# Reading a nanobody interface with DNA-3-methyladenine glycosylase II

Target, a bacterial DNA-3-methyladenine glycosylase II: MVIKAEYLDNLSANDPILKQLISSYPIPTFRKSDNFLHDLIKYIIFQQISTKAGNTIYNRFLEFHSFNKPNSEFKWEEQDWKKIGLSHQKKSYIENLFDKNNLEMIKKLSLINDSKEIRNLLISLKGIGPWTIDMFLIFSKHDLNIFPKGDLAVINVIKSLYGVDNMDDIESIAKKWHPYQSIATLYLWESLDDDFPS

Starting nanobody: EVQLVESGGGLVQPGGSLRLSCAASGYTYIIDSYGWYRQAPGKGREFVAAISDDLDTDYADSVKGRFTISRDNSKNTVYLQMNSLRAEDTAVYYCAARGRDVGPLRYWGQGTQVTVSS

The predicted pose of the binder on its target:
Amino acid sequence: MVIKAEYLDNLSANDPILKQLISSYPIPTFRKSDNFLHDLIKYIIFQQISTKAGNTIYNRFLEFHSFNKPNSEFKWEEQDWKKIGLSHQKKSYIENLFDKNNLEMIKKLSLINDSKEIRNLLISLKGIGPWTIDMFLIFSKHDLNIFPKGDLAVINVIKSLYGVDNMDDIESIAKKWHPYQSIATLYLWESLDDDFPS
Amino acid sequence: EVQLVESGGGLVQPGGSLRLSCAASGYTYIIDSYGWYRQAPGKGREFVAAISDDLDTDYADSVKGRFTISRDNSKNTVYLQMNSLRAEDTAVYYCAARGRDVGPLRYWGQGTQVTVSS
Repeated sequence: MVIKAEYLDNLSANDPILKQLISSYPIPTFRKSDNFLHDLIKYIIFQQISTKAGNTIYNRFLEFHSFNKPNSEFKWEEQDWKKIGLSHQKKSYIENLFDKNNLEMIKKLSLINDSKEIRNLLISLKGIGPWTIDMFLIFSKHDLNIFPKGDLAVINVIKSLYGVDNMDDIESIAKKWHPYQSIATLYLWESLDDDFPS
Repeated sequence: EVQLVESGGGLVQPGGSLRLSCAASGYTYIIDSYGWYRQAPGKGREFVAAISDDLDTDYADSVKGRFTISRDNSKNTVYLQMNSLRAEDTAVYYCAARGRDVGPLRYWGQGTQVTVSS
């Protein structure tokens, strides 16, 4: 998916804060997802923890799993979950994805482009809520118009940059980004300056 | 975790050239793009250039036509070729890596000094 300059021009014309961010950061890029099951595992791992902690745990998960090795089969062992650092709840959510019916549904998501339909399917999965669905729609399906109102980092950066305190004002700001709410969100995430050498 | 180490900075005369390198190590499979940022004394951080896994590039207007970003995936290394250097290019240059992961995440190098002075 290529983010067109006209999309960025639209956001810049309607929001001075986004205008500054768009001029300060590279155009976001999207990679084609290789595996929606692995994507959902990643988004479950990231639930309710910092992006840094989530990446640490996900990297450990990748070390214990041979998803990229030809003819290798992933096996879940108790010591692996302890070393990865997953909560009991997240372990249970991930195990539920491997149910035969759930695997089949996840595989079929590549054939579905309607985001409302995808939400209705995914919400039935154990431990999958609106935030995880929003991550899937943005990063796996590349839907350009998702505002992840359950994402604390996005909410906090909006409060800071726009000087607002409540969800009604935040949602009013995000509504103006339509139909490019995902692109606005990506720039807001990019503006967060974690661990920059000073 | 990802670790980034820059090299190639130094002192150069106006109009000269330098080539910066950034070696990446660790869990690089999750990285979607690499980039260069710079910070001059008393100024904020400035985007310079970025390159994706698919070799799509993006440049700040101030460096277009003078700087070229490239990468060698076999070495996990990103380069910044800087030509026609000017005094205003004087800064600490930082390599950055950006994952396709949810939320805000960049990995940073420690920086390498570039000084353009006669």

The site on the target includes a loop from Tyr25 to Arg31, a hydrophobic patch around Phe46 and Phe139 with Lys42 beside it, and the chain's tail from Glu190 onward. Both chains are numbered sequentially, without an antibody numbering scheme.

All structures and binding outcomes here are computational estimates, not measurements. Each mutant carries one substitution in the nanobody and is compared with the reference, the best design so far.

## CDR2 and the base of CDR3

A50G ranks worse than the starting design. The binder's Ala50, in CDR2, rests against target Pro26, and with glycine there is no reliable model of the complex. Losing the methyl group may both remove packing and loosen the backbone.

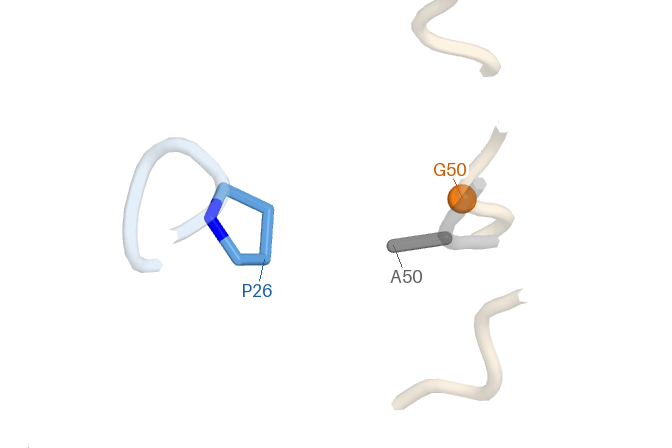
A50G beside target Pro26, with the old side chain gray, the new one orange and target residues blue, as in all the close-ups. Each close-up shows one of several predicted models, with close polar atoms joined by dashes; the description keeps to bonds found in a majority of the models.

Y107N is disfavored by the calculation, and its binding mode is uncertain. Tyr107 in CDR3 has no consistent contact with the target, so contacts do not explain the result.

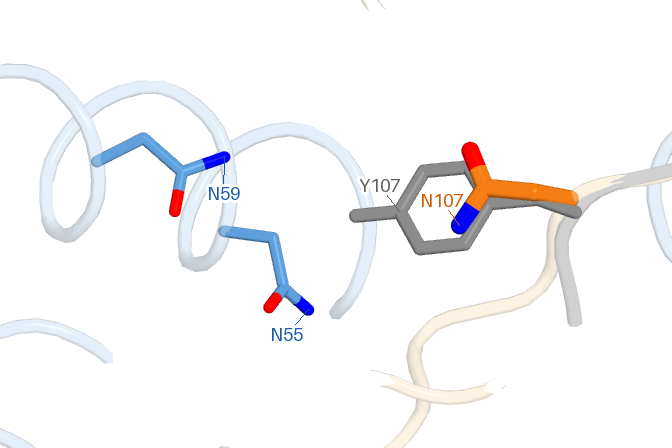
Y107N laid onto the reference pose, with target Asn55 and Asn59.

With R106G, the modelled interaction gets much weaker. Arg106 in CDR3 forms a salt bridge with target Glu190 and a hydrogen bond to its backbone. Glycine has no side chain to do either, which may be why the mutant finds no convincing placement.

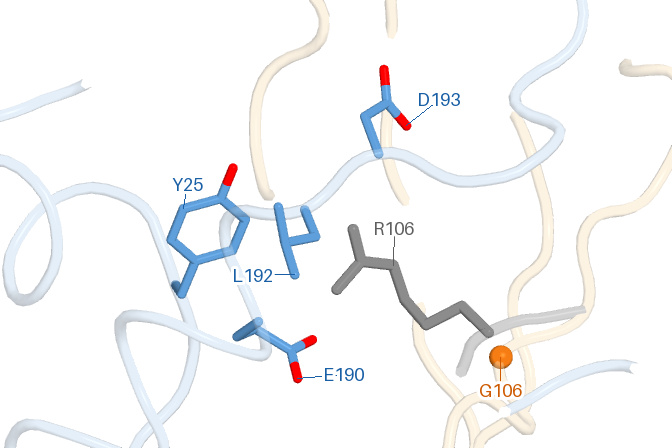
R106G laid onto the reference pose, with target Tyr25, Glu190, Leu192 and Asp193.

## The middle of CDR3

P104A outperforms the starting design in silico by a wide margin and becomes the reference. The binder's Pro104 packs against target Trp189 and Leu192, whereas alanine only grazes Thr51 and Asp193. Elsewhere, binder Arg45 switches its salt bridge from target Asp193 to Asp194, while binder Ser52 and Arg98 gain packing on target Thr29 and Glu190, respectively. Removing the proline ring may let the loop, and the binder with it, settle into a better fit.

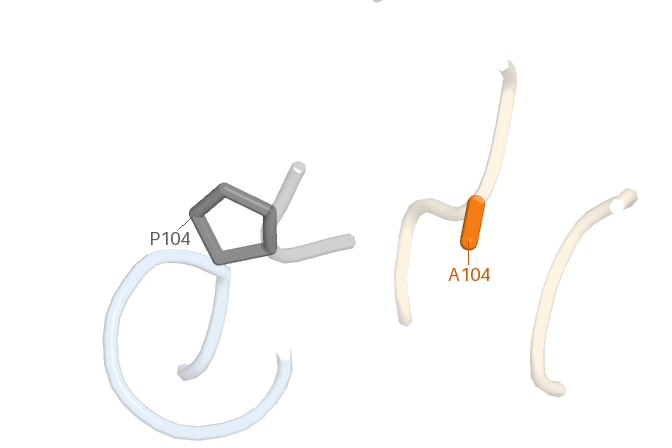
P104A, with the previous binder laid onto the new pose and no target residue near enough to draw.

D101T ranks far worse. In the reference, CDR3's Asp101 bridges to target Arg31 and Lys42 and packs against Phe139. Threonine instead lies against target Phe46 and Thr51. Binder Asp53 picks up a salt bridge to Arg31, but binder Arg106 loses one to target Asp194. A neutral side chain seems a poor replacement for a carboxylate between positive charges.

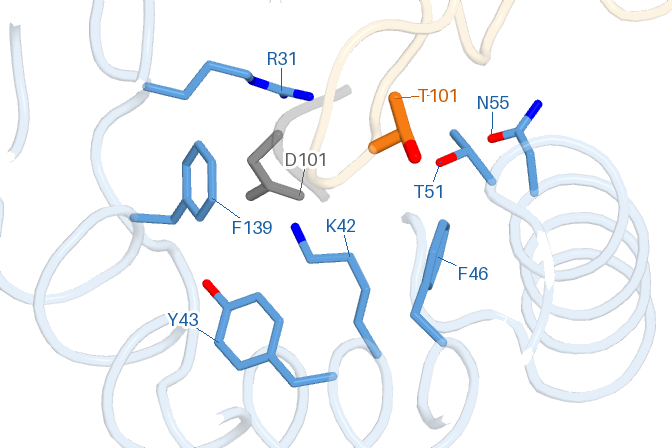
D101T among target Arg31, Lys42, Tyr43, Phe46, Thr51, Asn55 and Phe139.

## CDR1 and CDR2 along the target loop

D32G is strongly favored by the calculation and joins P104A in the reference. Asp32 in CDR1 bridged to target Arg31 in the starting design, but after P104A it only brushes that residue. Glycine makes no lasting contact, so no new interaction accounts for the gain. Shedding a poorly paired charge or freeing the backbone are possible reasons.

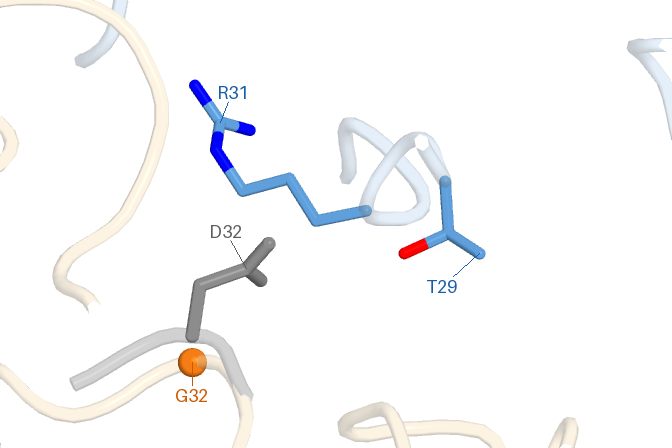
D32G near target Thr29 and Arg31.

S52L is expected to hurt binding considerably. Serine and leucine at this CDR2 position both pack on target Thr29. In the mutant, binder Asp101 gains packing on target Arg31, but binder Asp58 loses its packing on target Pro26. The bulkier leucine may push CDR2 out of its close fit.

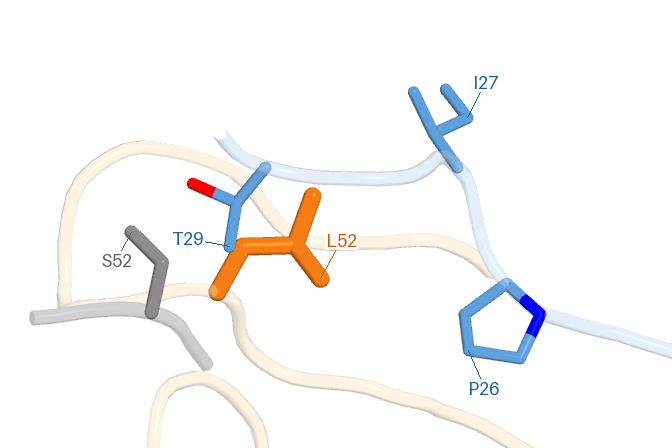
S52L with target Pro26, Ile27 and Thr29.

## CDR3 between the hydrophobic patch and Glu190

A104T underperforms badly in silico. The binder's alanine lightly touches target Thr51, threonine lightly touches Asp193, and binder Asp58 again loses its packing on target Pro26. Since alanine beats both proline and threonine, this position may need a small residue that leaves the loop's shape unconstrained.

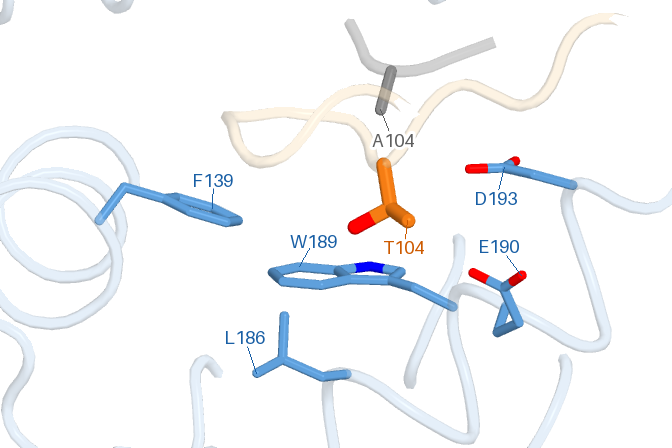
A104T with target Phe139, Leu186, Trp189, Glu190 and Asp193.

D101L makes the modelled interaction far weaker, and no dependable pose emerges. Leucine is close to aspartate in size but cannot keep the salt bridges to target Arg31 and Lys42. As with threonine, the missing charge is the likely cause.

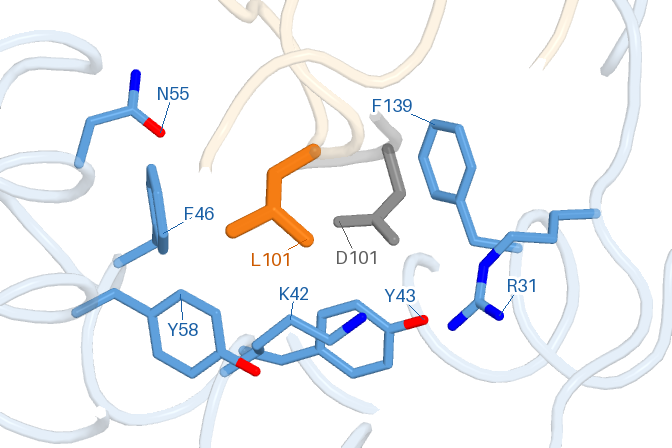
D101L among target Arg31, Lys42, Tyr43, Phe46, Asn55, Tyr58 and Phe139.

R98F ranks worse than the reference. Arg98 in CDR3 packs against target Glu190 and forms a salt bridge with it. Phenylalanine keeps the packing and also reaches target Tyr25 and Pro26, but it cannot pair with the charge. Binder Tyr37 gains a hydrogen bond to the backbone of target Ser24, while binder Arg45, Phe47 and Ser52 lose contacts along the target loop. The ring's added packing apparently does not repay these losses.

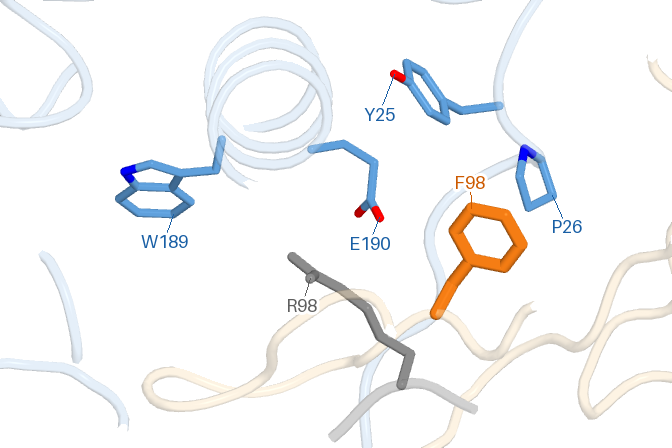
R98F with target Tyr25, Pro26, Trp189 and Glu190.

The calculation strongly disfavors V102L. Val102 in CDR3 nestles against target Lys42, Tyr43, Phe46, Trp131, Met135 and Phe139. Leucine adds a backbone hydrogen bond to Lys42 but no longer packs on it or on Trp131. Binder Ser52 and Asp58 lose packing on the target loop, and binder Asp101 loses it on target Phe139. Even one extra carbon seems to disturb how the binder sits.

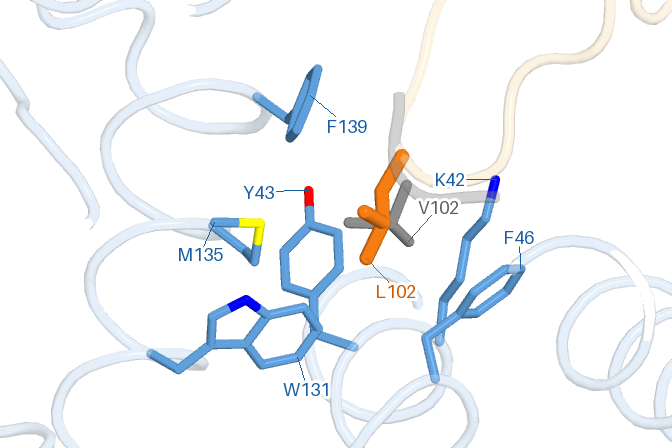
V102L against target Lys42, Tyr43, Phe46, Trp131, Met135 and Phe139.

V102F also ranks worse, though by less. Phenylalanine keeps all of valine's packing partners and adds the same backbone hydrogen bond, yet binder Ser52 and Asp58 again lose their packing on the target loop. Both larger residues may fit the patch at the expense of distant contacts. Size alone does not set the penalty, since the larger of the two fares better.

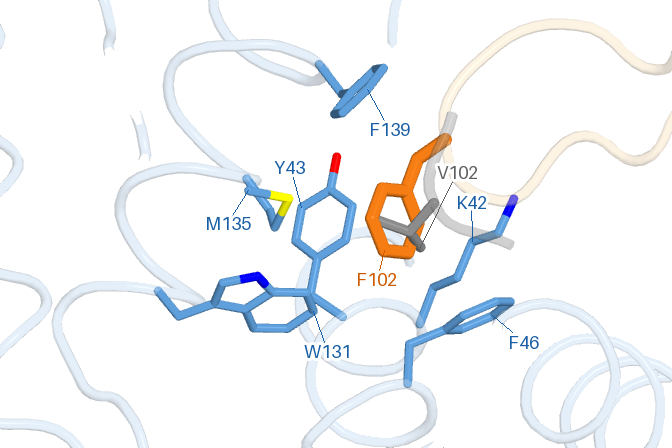
V102F against target Lys42, Tyr43, Phe46, Trp131, Met135 and Phe139.

R100K leaves the modelled interaction essentially unchanged, and the reference keeps arginine. Both residues at this CDR3 position pack on target Arg31, although lysine lacks arginine's backbone hydrogen bond to target Lys42. Either long, basic side chain appears adequate.

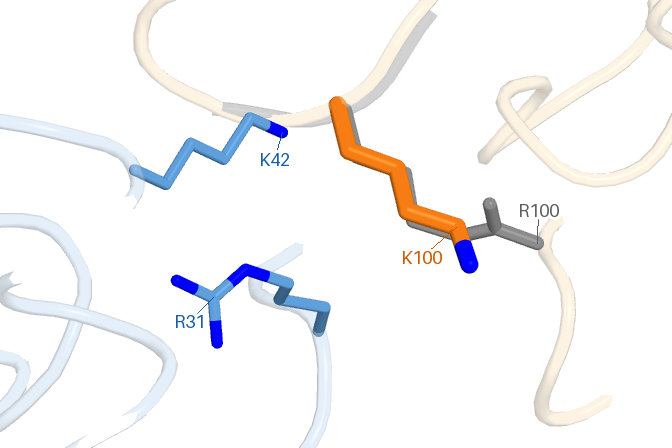
R100K beside target Arg31 and Lys42.

R98H is expected to hurt binding a great deal. Histidine packs on target Glu190 and hydrogen-bonds to it, but the salt bridge is gone, as is the packing of binder Asp58 on target Pro26. Shorter and mostly neutral, histidine seems unable to stand in for arginine.

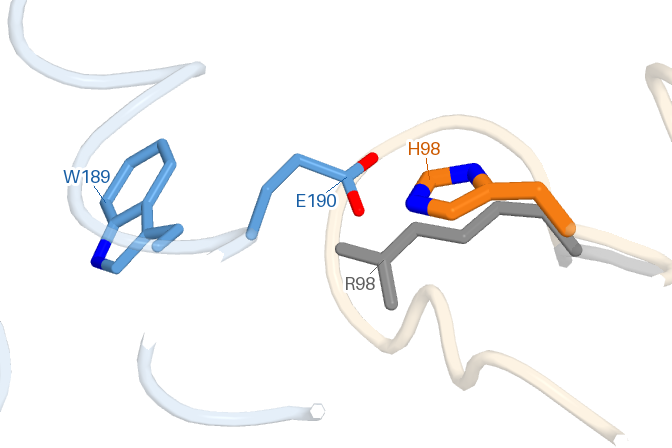
R98H with target Trp189 and Glu190.

## The CDR1 edge

Y29N ranks about level with the reference and is not carried forward. The binder's Tyr29 packs on target Leu62, while asparagine makes no persistent contact. That packing presumably contributes little, a reminder that a visible contact need not be an important one.

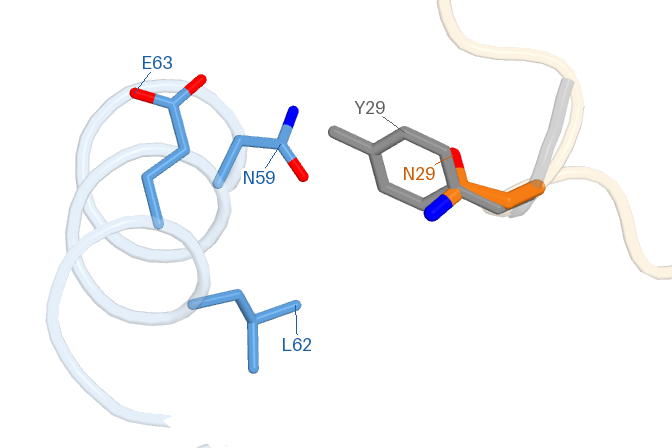
Y29N near target Asn59, Leu62 and Glu63.

## CDR3 and the target's charged residues

With R98Q, the modelled interaction gets weaker. Glutamine offers target Glu190 a hydrogen bond in place of packing and a salt bridge. Binder Arg100 gains contacts with target Thr29, but binder Arg106 loses its hydrogen bond to the Glu190 backbone. As with histidine, polarity seems insufficient without the charge.

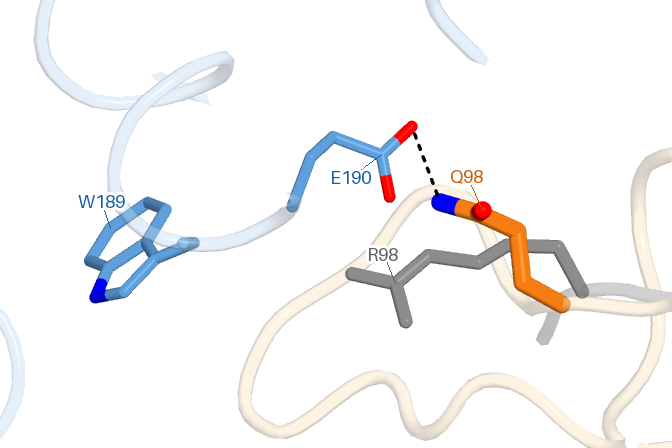
R98Q with target Trp189 and Glu190.

D101Q is heavily disfavored by the calculation and yields no trustworthy pose. Glutamine can make hydrogen bonds, but not aspartate's salt bridges to target Arg31 and Lys42. Small polar, hydrophobic and long polar replacements all fare much worse here, which points to the negative charge.

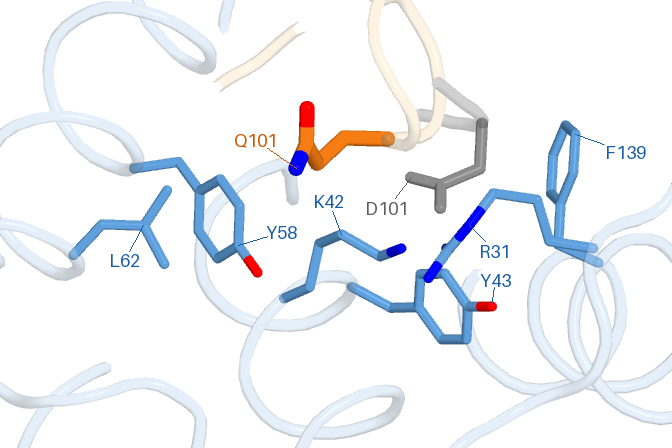
D101Q among target Arg31, Lys42, Tyr43, Tyr58, Leu62 and Phe139.

R98Y falls far behind the reference in silico. Tyrosine packs on target Pro26 and leaves Glu190 altogether, while binder Ser52 and Asp58 lose packing on target Thr29 and Pro26, respectively. Every replacement for Arg98 gives up the salt bridge, a plausible common cause, though that does not explain why some cost more than others.

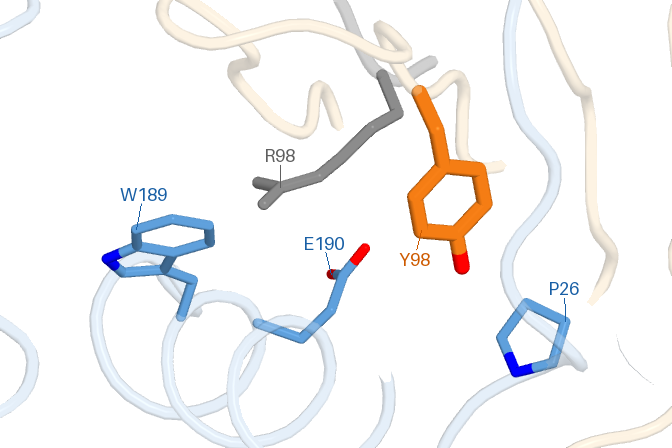
R98Y with target Pro26, Trp189 and Glu190.

## What the target asks of a binder

The best design is D32G+P104A, which ranks far better than the start and has a confidently predicted interface.

Its sequence: EVQLVESGGGLVQPGGSLRLSCAASGYTYIIGSYGWYRQAPGKGREFVAAISDDLDTDYADSVKGRFTISRDNSKNTVYLQMNSLRAEDTAVYYCAARGRDVGALRYWGQGTQVTVSS

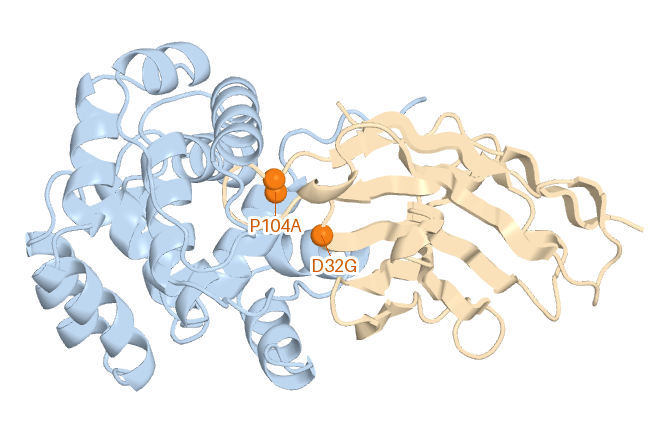
The final complex, with the target pale blue, the binder pale orange and the side chains that differ from the start as orange spheres.

The predictions favor a CDR3 that matches the target's charges and fits its hydrophobic patch. Binder Asp101 supplies a carboxylate for target Arg31 and Lys42, while binder Arg98 and Arg106 supply long, positive side chains for target Glu190. At binder position 102, compact valine suits the patch around target Phe46, Trp131, Met135 and Phe139 better than leucine or phenylalanine.

Small residues are favored elsewhere in the binder: alanine at 104, glycine at 32, and Ala50 and Ser52 against the target loop. Binder position 100 tolerates lysine and position 29 tolerates asparagine, while Tyr107 is worth keeping for reasons the contacts do not reveal. Framework residues Arg45, Tyr94 and Trp108 also pack on the target's tail around Phe196, although no mutant tests them.

The calculations argue against neutralizing binder positions 98, 101 or 106, adding bulk at 52, 102 or 104, and trimming Ala50 to glycine. Many of the lower-ranked mutants lose packing on target Pro26 or Thr29, often far from the substitution, so each change is best judged across the whole interface.